Refining a minibinder against a DUF1508 domain

The target is a DUF1508 domain-containing protein from a Gammaproteobacteria bacterium.

Target sequence: MNQKRAVEHYKDHELIFTAIPDKDGWRYTISIVTHKGDNSAVHSEQSDKAFGSDTLALQAAASHARQLVDENTSQ

Starting binder: SLADLEAARGIIPMPYVDADGKIGFLIYAKDGLRLRAVEVTRDGNIYRVRIVNEDDPSKTAVVVLRAEEDPDNPLKNTFTYNHRELAGLVQ

Here is the predicted structure of the unmutated complex.
Amino acid sequence: MNQKRAVEHYKDHELIFTAIPDKDGWRYTISIVTHKGDNSAVHSEQSDKAFGSDTLALQAAASHARQLVDENTSQ
Amino acid sequence: SLADLEAARGIIPMPYVDADGKIGFLIYAKDGLRLRAVEVTRDGNIYRVRIVNEDDPSKTAVVVLRAEEDPDNPLKNTFTYNHRELAGLVQ
Repeated sequence: MNQKRAVEHYKDHELIFTAIPDKDGWRYTISIVTHKGDNSAVHSEQSDKAFGSDTLALQAAASHARQLVDENTSQ
Repeated sequence: SLADLEAARGIIPMPYVDADGKIGFLIYAKDGLRLRAVEVTRDGNIYRVRIVNEDDPSKTAVVVLRAEEDPDNPLKNTFTYNHRELAGLVQ
């Protein structure tokens, strides 16, 4: 599978963005990782639409992932 | 060792939804290890993923993930797992 990937730390979360080629462009997948002791969780979201480039997909993924972390860490 | 466990925490099984609507996994490694999921079996919400190091076939692992799917959005999934199960890929 051809893919492009970026990684970011945000508010104590590891965020992994993958741009995956699709028939009409690039879709993104977000993985948000949380560790608590030996237990780990990965929250995954995949875009419903394709983007015109891998760069655009990764930019959209990053913005969406930060929003998800902010919504889930508003305590 | 603590170093092996810390390295294992840098290995992330990344779920994605394939064209058939099934869950597959891409494996990210912070240390740049080339890791690949070679087998995925599912029993209900439990996924068993066999992972190999493409550069050192003696380093393998099976990680068990429990899925908590969003019934309103099949493109959203949360998986829980024990990262210690990935230590065989780094030692």

All structures and binding outcomes here are computed predictions, not measurements.

Step 1. With binder mutations Ile12 to Thr and Leu75 to Phe, the design is predicted to hold the target about as firmly as before. Thr12, in the first strand, keeps isoleucine's packing on target Ile16 and Val33 and adds Val42. Phe75, in a loop, keeps the backbone hydrogen bond to target Gln46 but leaves Asp48. The starting design remains the incumbent.

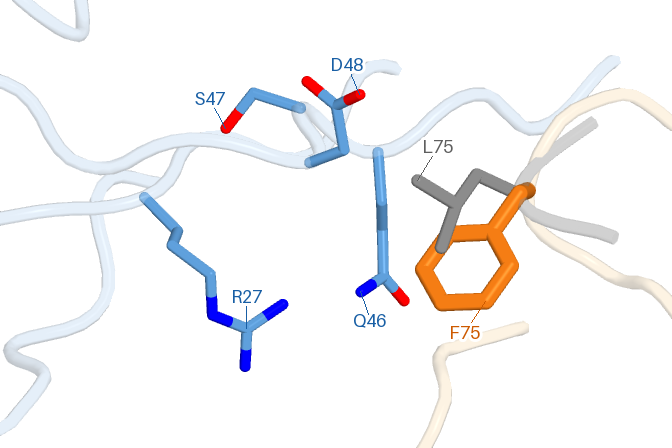
Leu75 to Phe near target Gln46, Ser47 and Asp48, with the old side chain gray, the new one orange and target residues blue. Dashes in these pictures mark polar contacts in a single prediction; a bond that most other predictions lack is treated as absent in the text.

Step 2. Set against the incumbent, the variant with Tyr28 to His and Lys76 to Ile shows superior predicted binding. In the second strand, Tyr28 lay against target Arg5, Val7 and Ile16; the smaller histidine stays on Ile16 and hydrogen-bonds to Arg5. Ile76 touches target Glu45 as lysine did, and its branched side chain may suit its strand. Either could be responsible, and both are carried forward.

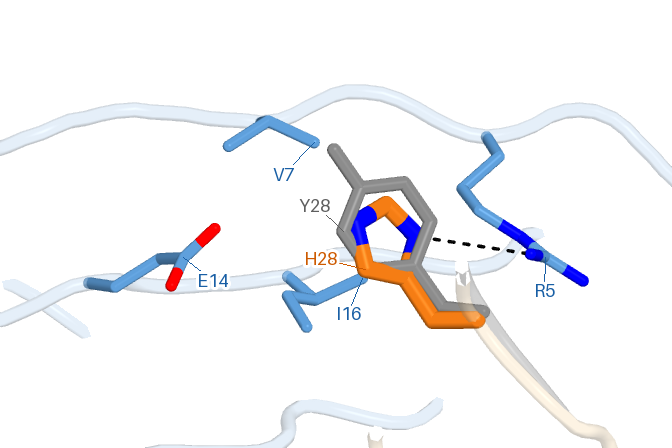
Tyr28 to His near target Arg5, Val7, Glu14 and Ile16.

Step 3. Ile12 to Arg with His28 to Val appears strongly detrimental to predicted binding. Arg12 gains a salt bridge to target Glu14, but brings a charge beside the nonpolar Ile16 and Val33. Val28 cannot make histidine's hydrogen bond to target Arg5, and backbone bonds to target His35 and Asp38 also disappear. The salt bridge apparently cannot offset these changes, and the incumbent stays.

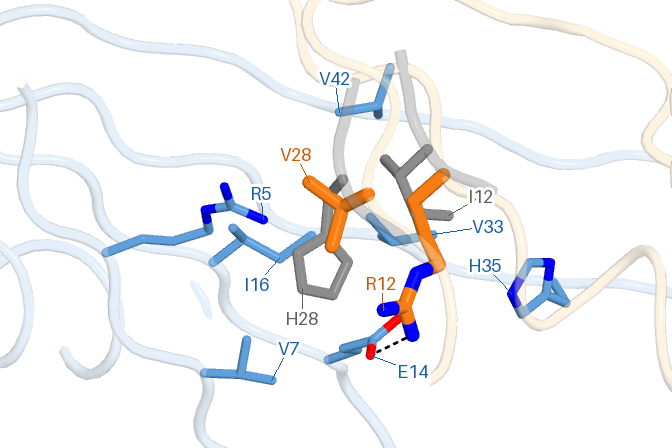
Ile12 to Arg and His28 to Val near target Arg5, Glu14, Ile16 and Val33.

Step 4. The variant with Met14 to Thr and Leu26 to Phe behaves as an improved binder in the model. Thr14, in the first strand, retains target Ile16 and Ser31 while releasing Arg5. In the second strand, Leu26 touched target Met1 and Gln3, whereas Phe26 spans Gln3, Thr18 and Ile20. Broader coverage of the target's sheet plausibly helps, though threonine may contribute too. Both mutations join the incumbent.

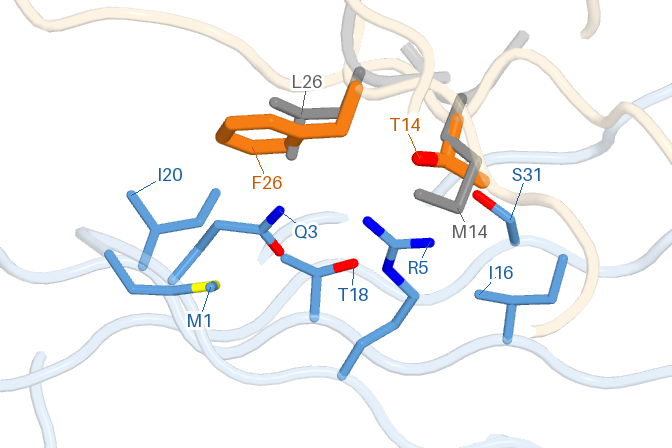
Met14 to Thr and Leu26 to Phe near target Gln3, Ile16, Thr18, Ile20 and Ser31.

Step 5. After Phe26 to Val and Phe79 to Leu, the predicted affinity is much lower. The short valine loses target Thr18 and only grazes Gln3 and Ile20, probably leaving that surface poorly covered. Leu79, in the sixth strand, preserves the backbone pairing with target Val42, so any cost there is less evident. Neither is kept.

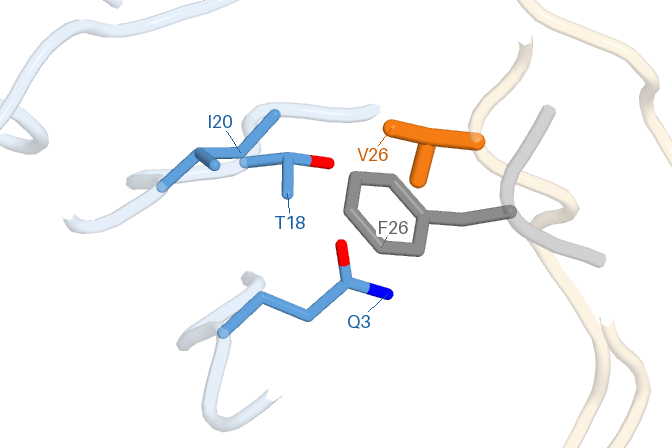
Phe26 to Val near target Gln3, Thr18 and Ile20.

Step 6. Following Ile12 to Leu and Phe79 to His, the binder is expected to bind far more weakly. Leu12 still covers target Ile16 and Val33 and adds Glu14, while His79 still pairs with the Val42 backbone. Binder Leu75 slips off target Asp48, but the contacts hardly explain so large a drop. The incumbent stands.

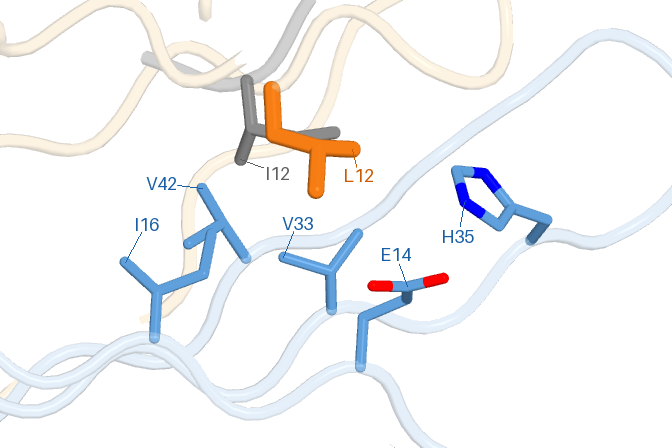
Ile12 to Leu near target Glu14, Ile16 and Val33.

Step 7. With Val17 to Leu and Phe26 to Val, the binder is predicted to hold the target far less firmly. Leu17 keeps the first strand's backbone hydrogen bond to target Gln46. Val26 trades target Gln3, Thr18 and Ile20 for Arg5, which loses its hydrogen bond to binder His28. The resemblance to step 5 casts suspicion on Val26, and the pair is discarded.

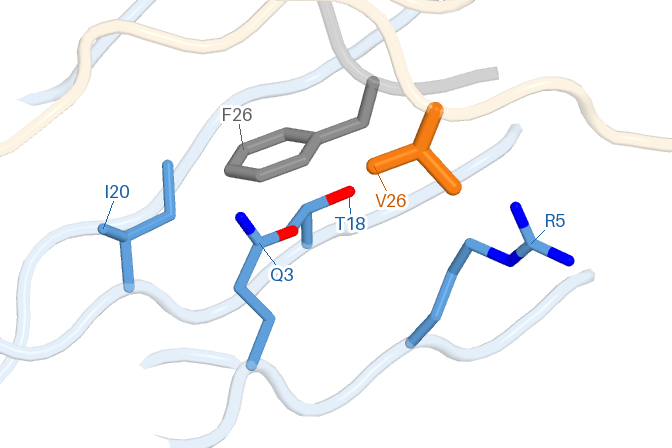
Phe26 to Val near target Gln3, Arg5, Thr18 and Ile20.

Step 8. The variant with Arg9 to Asn and Phe26 to Tyr is inferior to the incumbent in computed binding. Arg9, in the first helix, made a backbone hydrogen bond to target His35, which asparagine scarcely reaches. Tyr26 retains target Gln3 and Ile20 but misses Thr18. Either loss could matter, and the incumbent is unchanged.

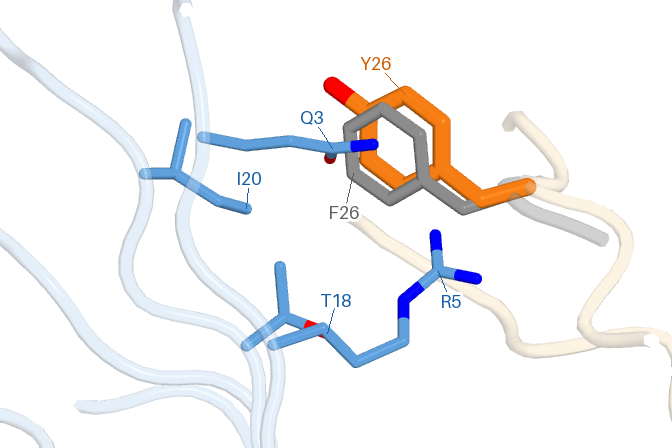
Phe26 to Tyr near target Gln3, Thr18 and Ile20.

Step 9. Leu75 to Phe with Ile76 to Leu appears highly detrimental to modelled binding. Phe75 still touches target Gln46, but loses the backbone bond to it and the contact with Asp48. Leu76 stays on target Glu45 and gains a backbone bond to Ser44. Since Phe75 was tolerated in step 1, the combination may disturb how this segment meets the target's strand. Both are dropped.

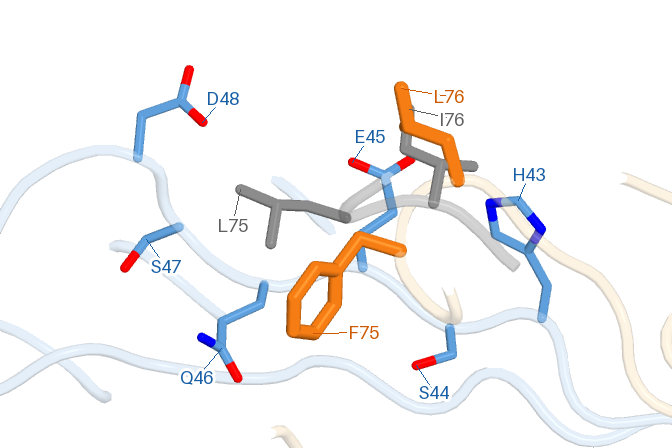
Leu75 to Phe and Ile76 to Leu near target Ser44, Glu45, Gln46 and Asp48.

Step 10. The variant with Phe26 to Ile and Arg84 to Ala behaves as a severely compromised binder in the prediction. Ile26 keeps only target Ile20 of the ring's partners. In the second helix, alanine removes the salt bridge that Arg84 made with target Asp38. Lost packing and lost charge pairing are both plausible causes, and the incumbent remains.

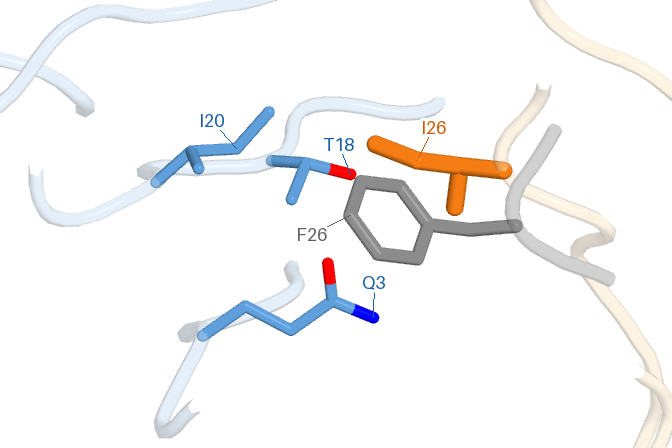
Phe26 to Ile near target Gln3, Thr18 and Ile20.

Step 11. After Phe79 to Asp and Tyr81 to Phe, the predicted affinity is lower. Both sixth-strand positions keep their backbone bonds, to target Val42 and Ser40 respectively, and Phe81 adds packing on Val42. However, aspartate brings a charge near that nonpolar residue, and hydrogen bonds to target His35 and Arg5 vanish elsewhere. Intact strand pairing seems insufficient by itself. Neither mutation is retained.

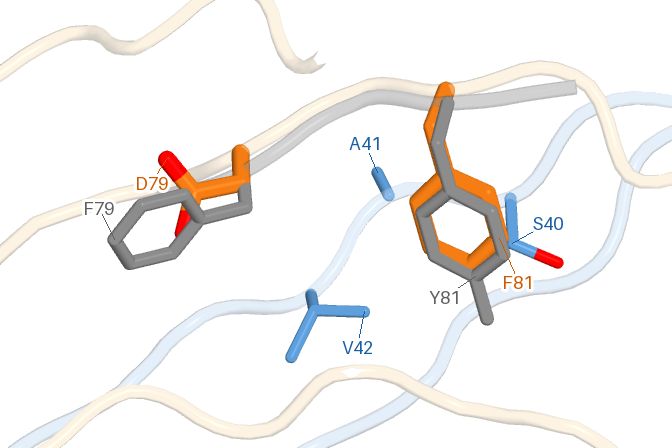
Phe79 to Asp and Tyr81 to Phe near target Ser40, Ala41 and Val42.

Step 12. Following Phe26 to Leu and Leu75 to Phe, the binder is expected to bind more weakly. Leu26 touches only target Gln3, giving up Thr18 and Ile20. Phe75 keeps leucine's contacts with target Gln46 and Asp48 and adds Ser47, so the missing ring at position 26 is the likelier cause. The incumbent stays.

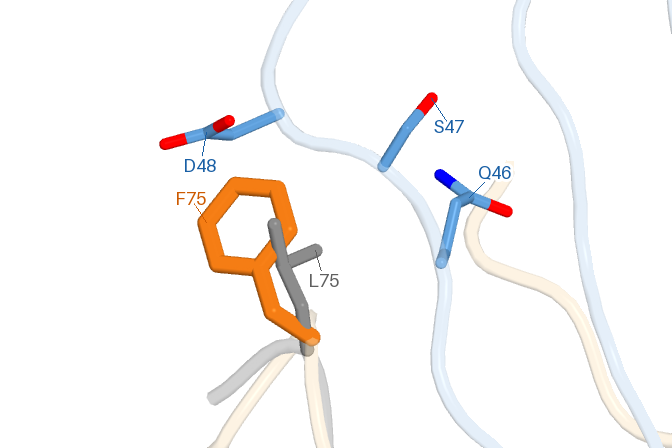
Leu75 to Phe near target Gln46, Ser47 and Asp48.

Step 13. With Phe26 to Tyr and His83 to Phe, the binder is predicted to hold the target about as firmly as the incumbent. This time Tyr26 covers target Gln3, Thr18 and Ile20, suggesting that either ring can serve. Phe83, in the second helix, keeps the backbone pairing and packing with target Asp38 but forfeits histidine's other hydrogen bonds, including that to Ser40. The pair is not adopted.

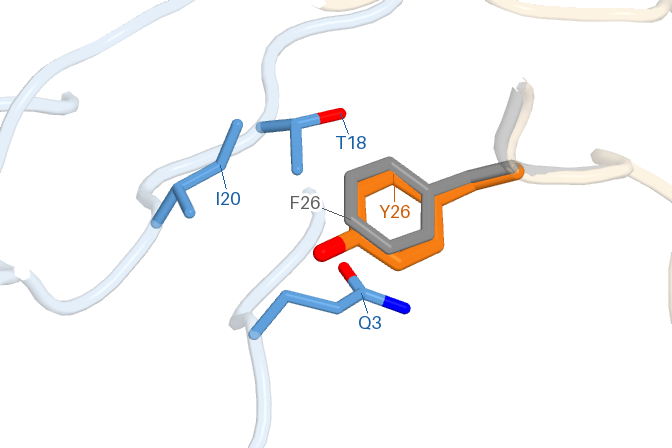
Phe26 to Tyr near target Gln3, Thr18 and Ile20.

Step 14. Compared with the incumbent, the variant with Val17 to Phe and Tyr81 to Val is superior in predicted binding. Phe17 adds packing on target Gln46 to its existing backbone bond. Val81 gives up packing on target Ser40 but remains paired with its backbone. Elsewhere, binder Arg9 exchanges target His35 for a salt bridge with Asp38, His28 switches its hydrogen bond from Arg5 to Glu14, and Phe79 settles on Val42. The gain may come from this wider adjustment, and both mutations enter the incumbent.

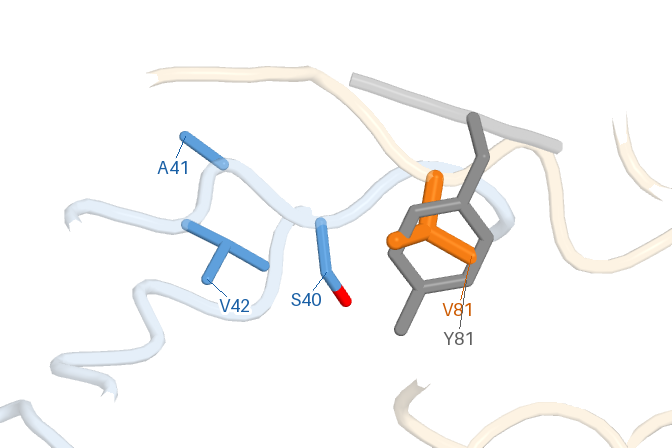
Tyr81 to Val near target Ser40, Ala41 and Val42.

Step 15. Phe17 to His with His83 to Lys appears detrimental to predicted binding. His17 keeps the backbone bond to target Gln46 but not the packing. Lys83 still hydrogen-bonds to target Asp38 and Ser40, yet no longer packs on Asn39 or Ser40. Binder Arg9 also loses its salt bridge to Asp38, perhaps because another positive charge has arrived nearby. The incumbent stands.

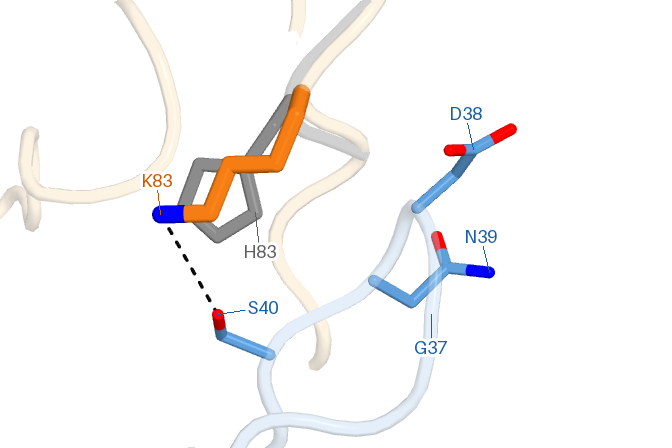
His83 to Lys near target Asp38, Asn39 and Ser40.

Step 16. The variant with Phe17 to Arg and Ala19 to Gln behaves in the model as roughly equivalent to the incumbent. Arg17 keeps only the backbone bond to target Gln46, suggesting that ring packing there is dispensable. Gln19, in a loop, merely brushes target Asp22, as alanine did. Neither is carried forward.

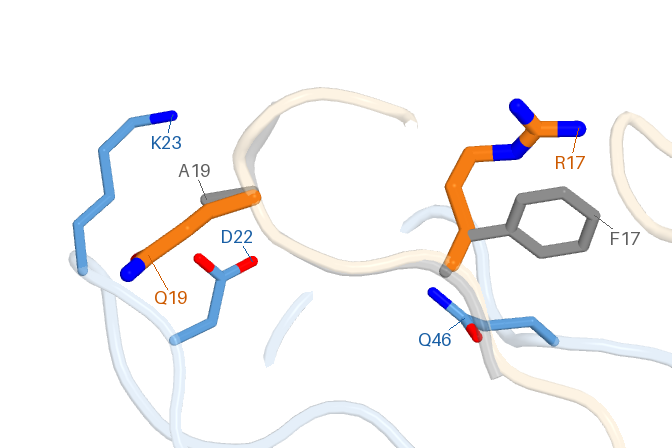
Phe17 to Arg and Ala19 to Gln near target Asp22, Lys23 and Gln46.

The best design comes from step 14 and carries Met14 to Thr, Val17 to Phe, Leu26 to Phe, Tyr28 to His, Lys76 to Ile and Tyr81 to Val. It is predicted to bind far better than the starting design, with a confidently modelled interface.

Final binder: SLADLEAARGIIPTPYFDADGKIGFFIHAKDGLRLRAVEVTRDGNIYRVRIVNEDDPSKTAVVVLRAEEDPDNPLINTFTVNHRELAGLVQ

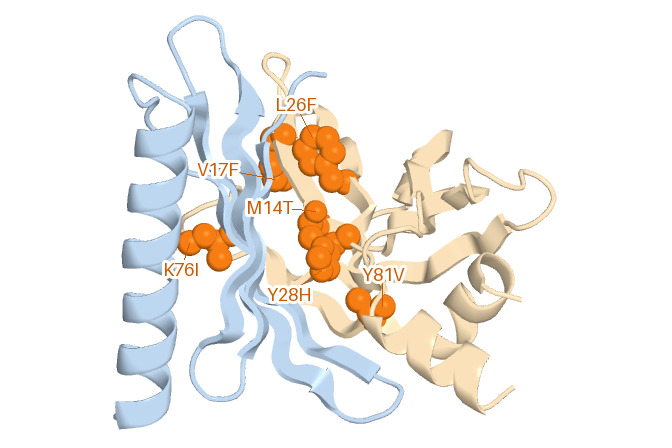
The final complex, with the target pale blue, the binder pale orange and side chains that differ from the start as orange spheres.

Because mutations came in pairs, preferences at single positions are inferences. The predictions favor a binder whose backbone pairs with target Asp38, Ser40, Val42, Ser44 and Gln46, through binder positions 83, 81, 79, 77 and 75. Along that edge they favor Ile76, Phe79 and a compact Val81, with His83 beside target Ser40 and arginines at 9 and 84 meeting Asp38.

Across the target's sheet, the clearest preference is an aromatic ring at binder position 26, covering Gln3, Thr18 and Ile20. Around target Ile16, the predictions favor beta-branched residues at 12 and 14 and a histidine at 28 that can hydrogen-bond. Position 17 seems more permissive. They disfavor aliphatic residues at 26, arginine or leucine at 12, and replacing Phe79 with leucine, histidine or aspartate.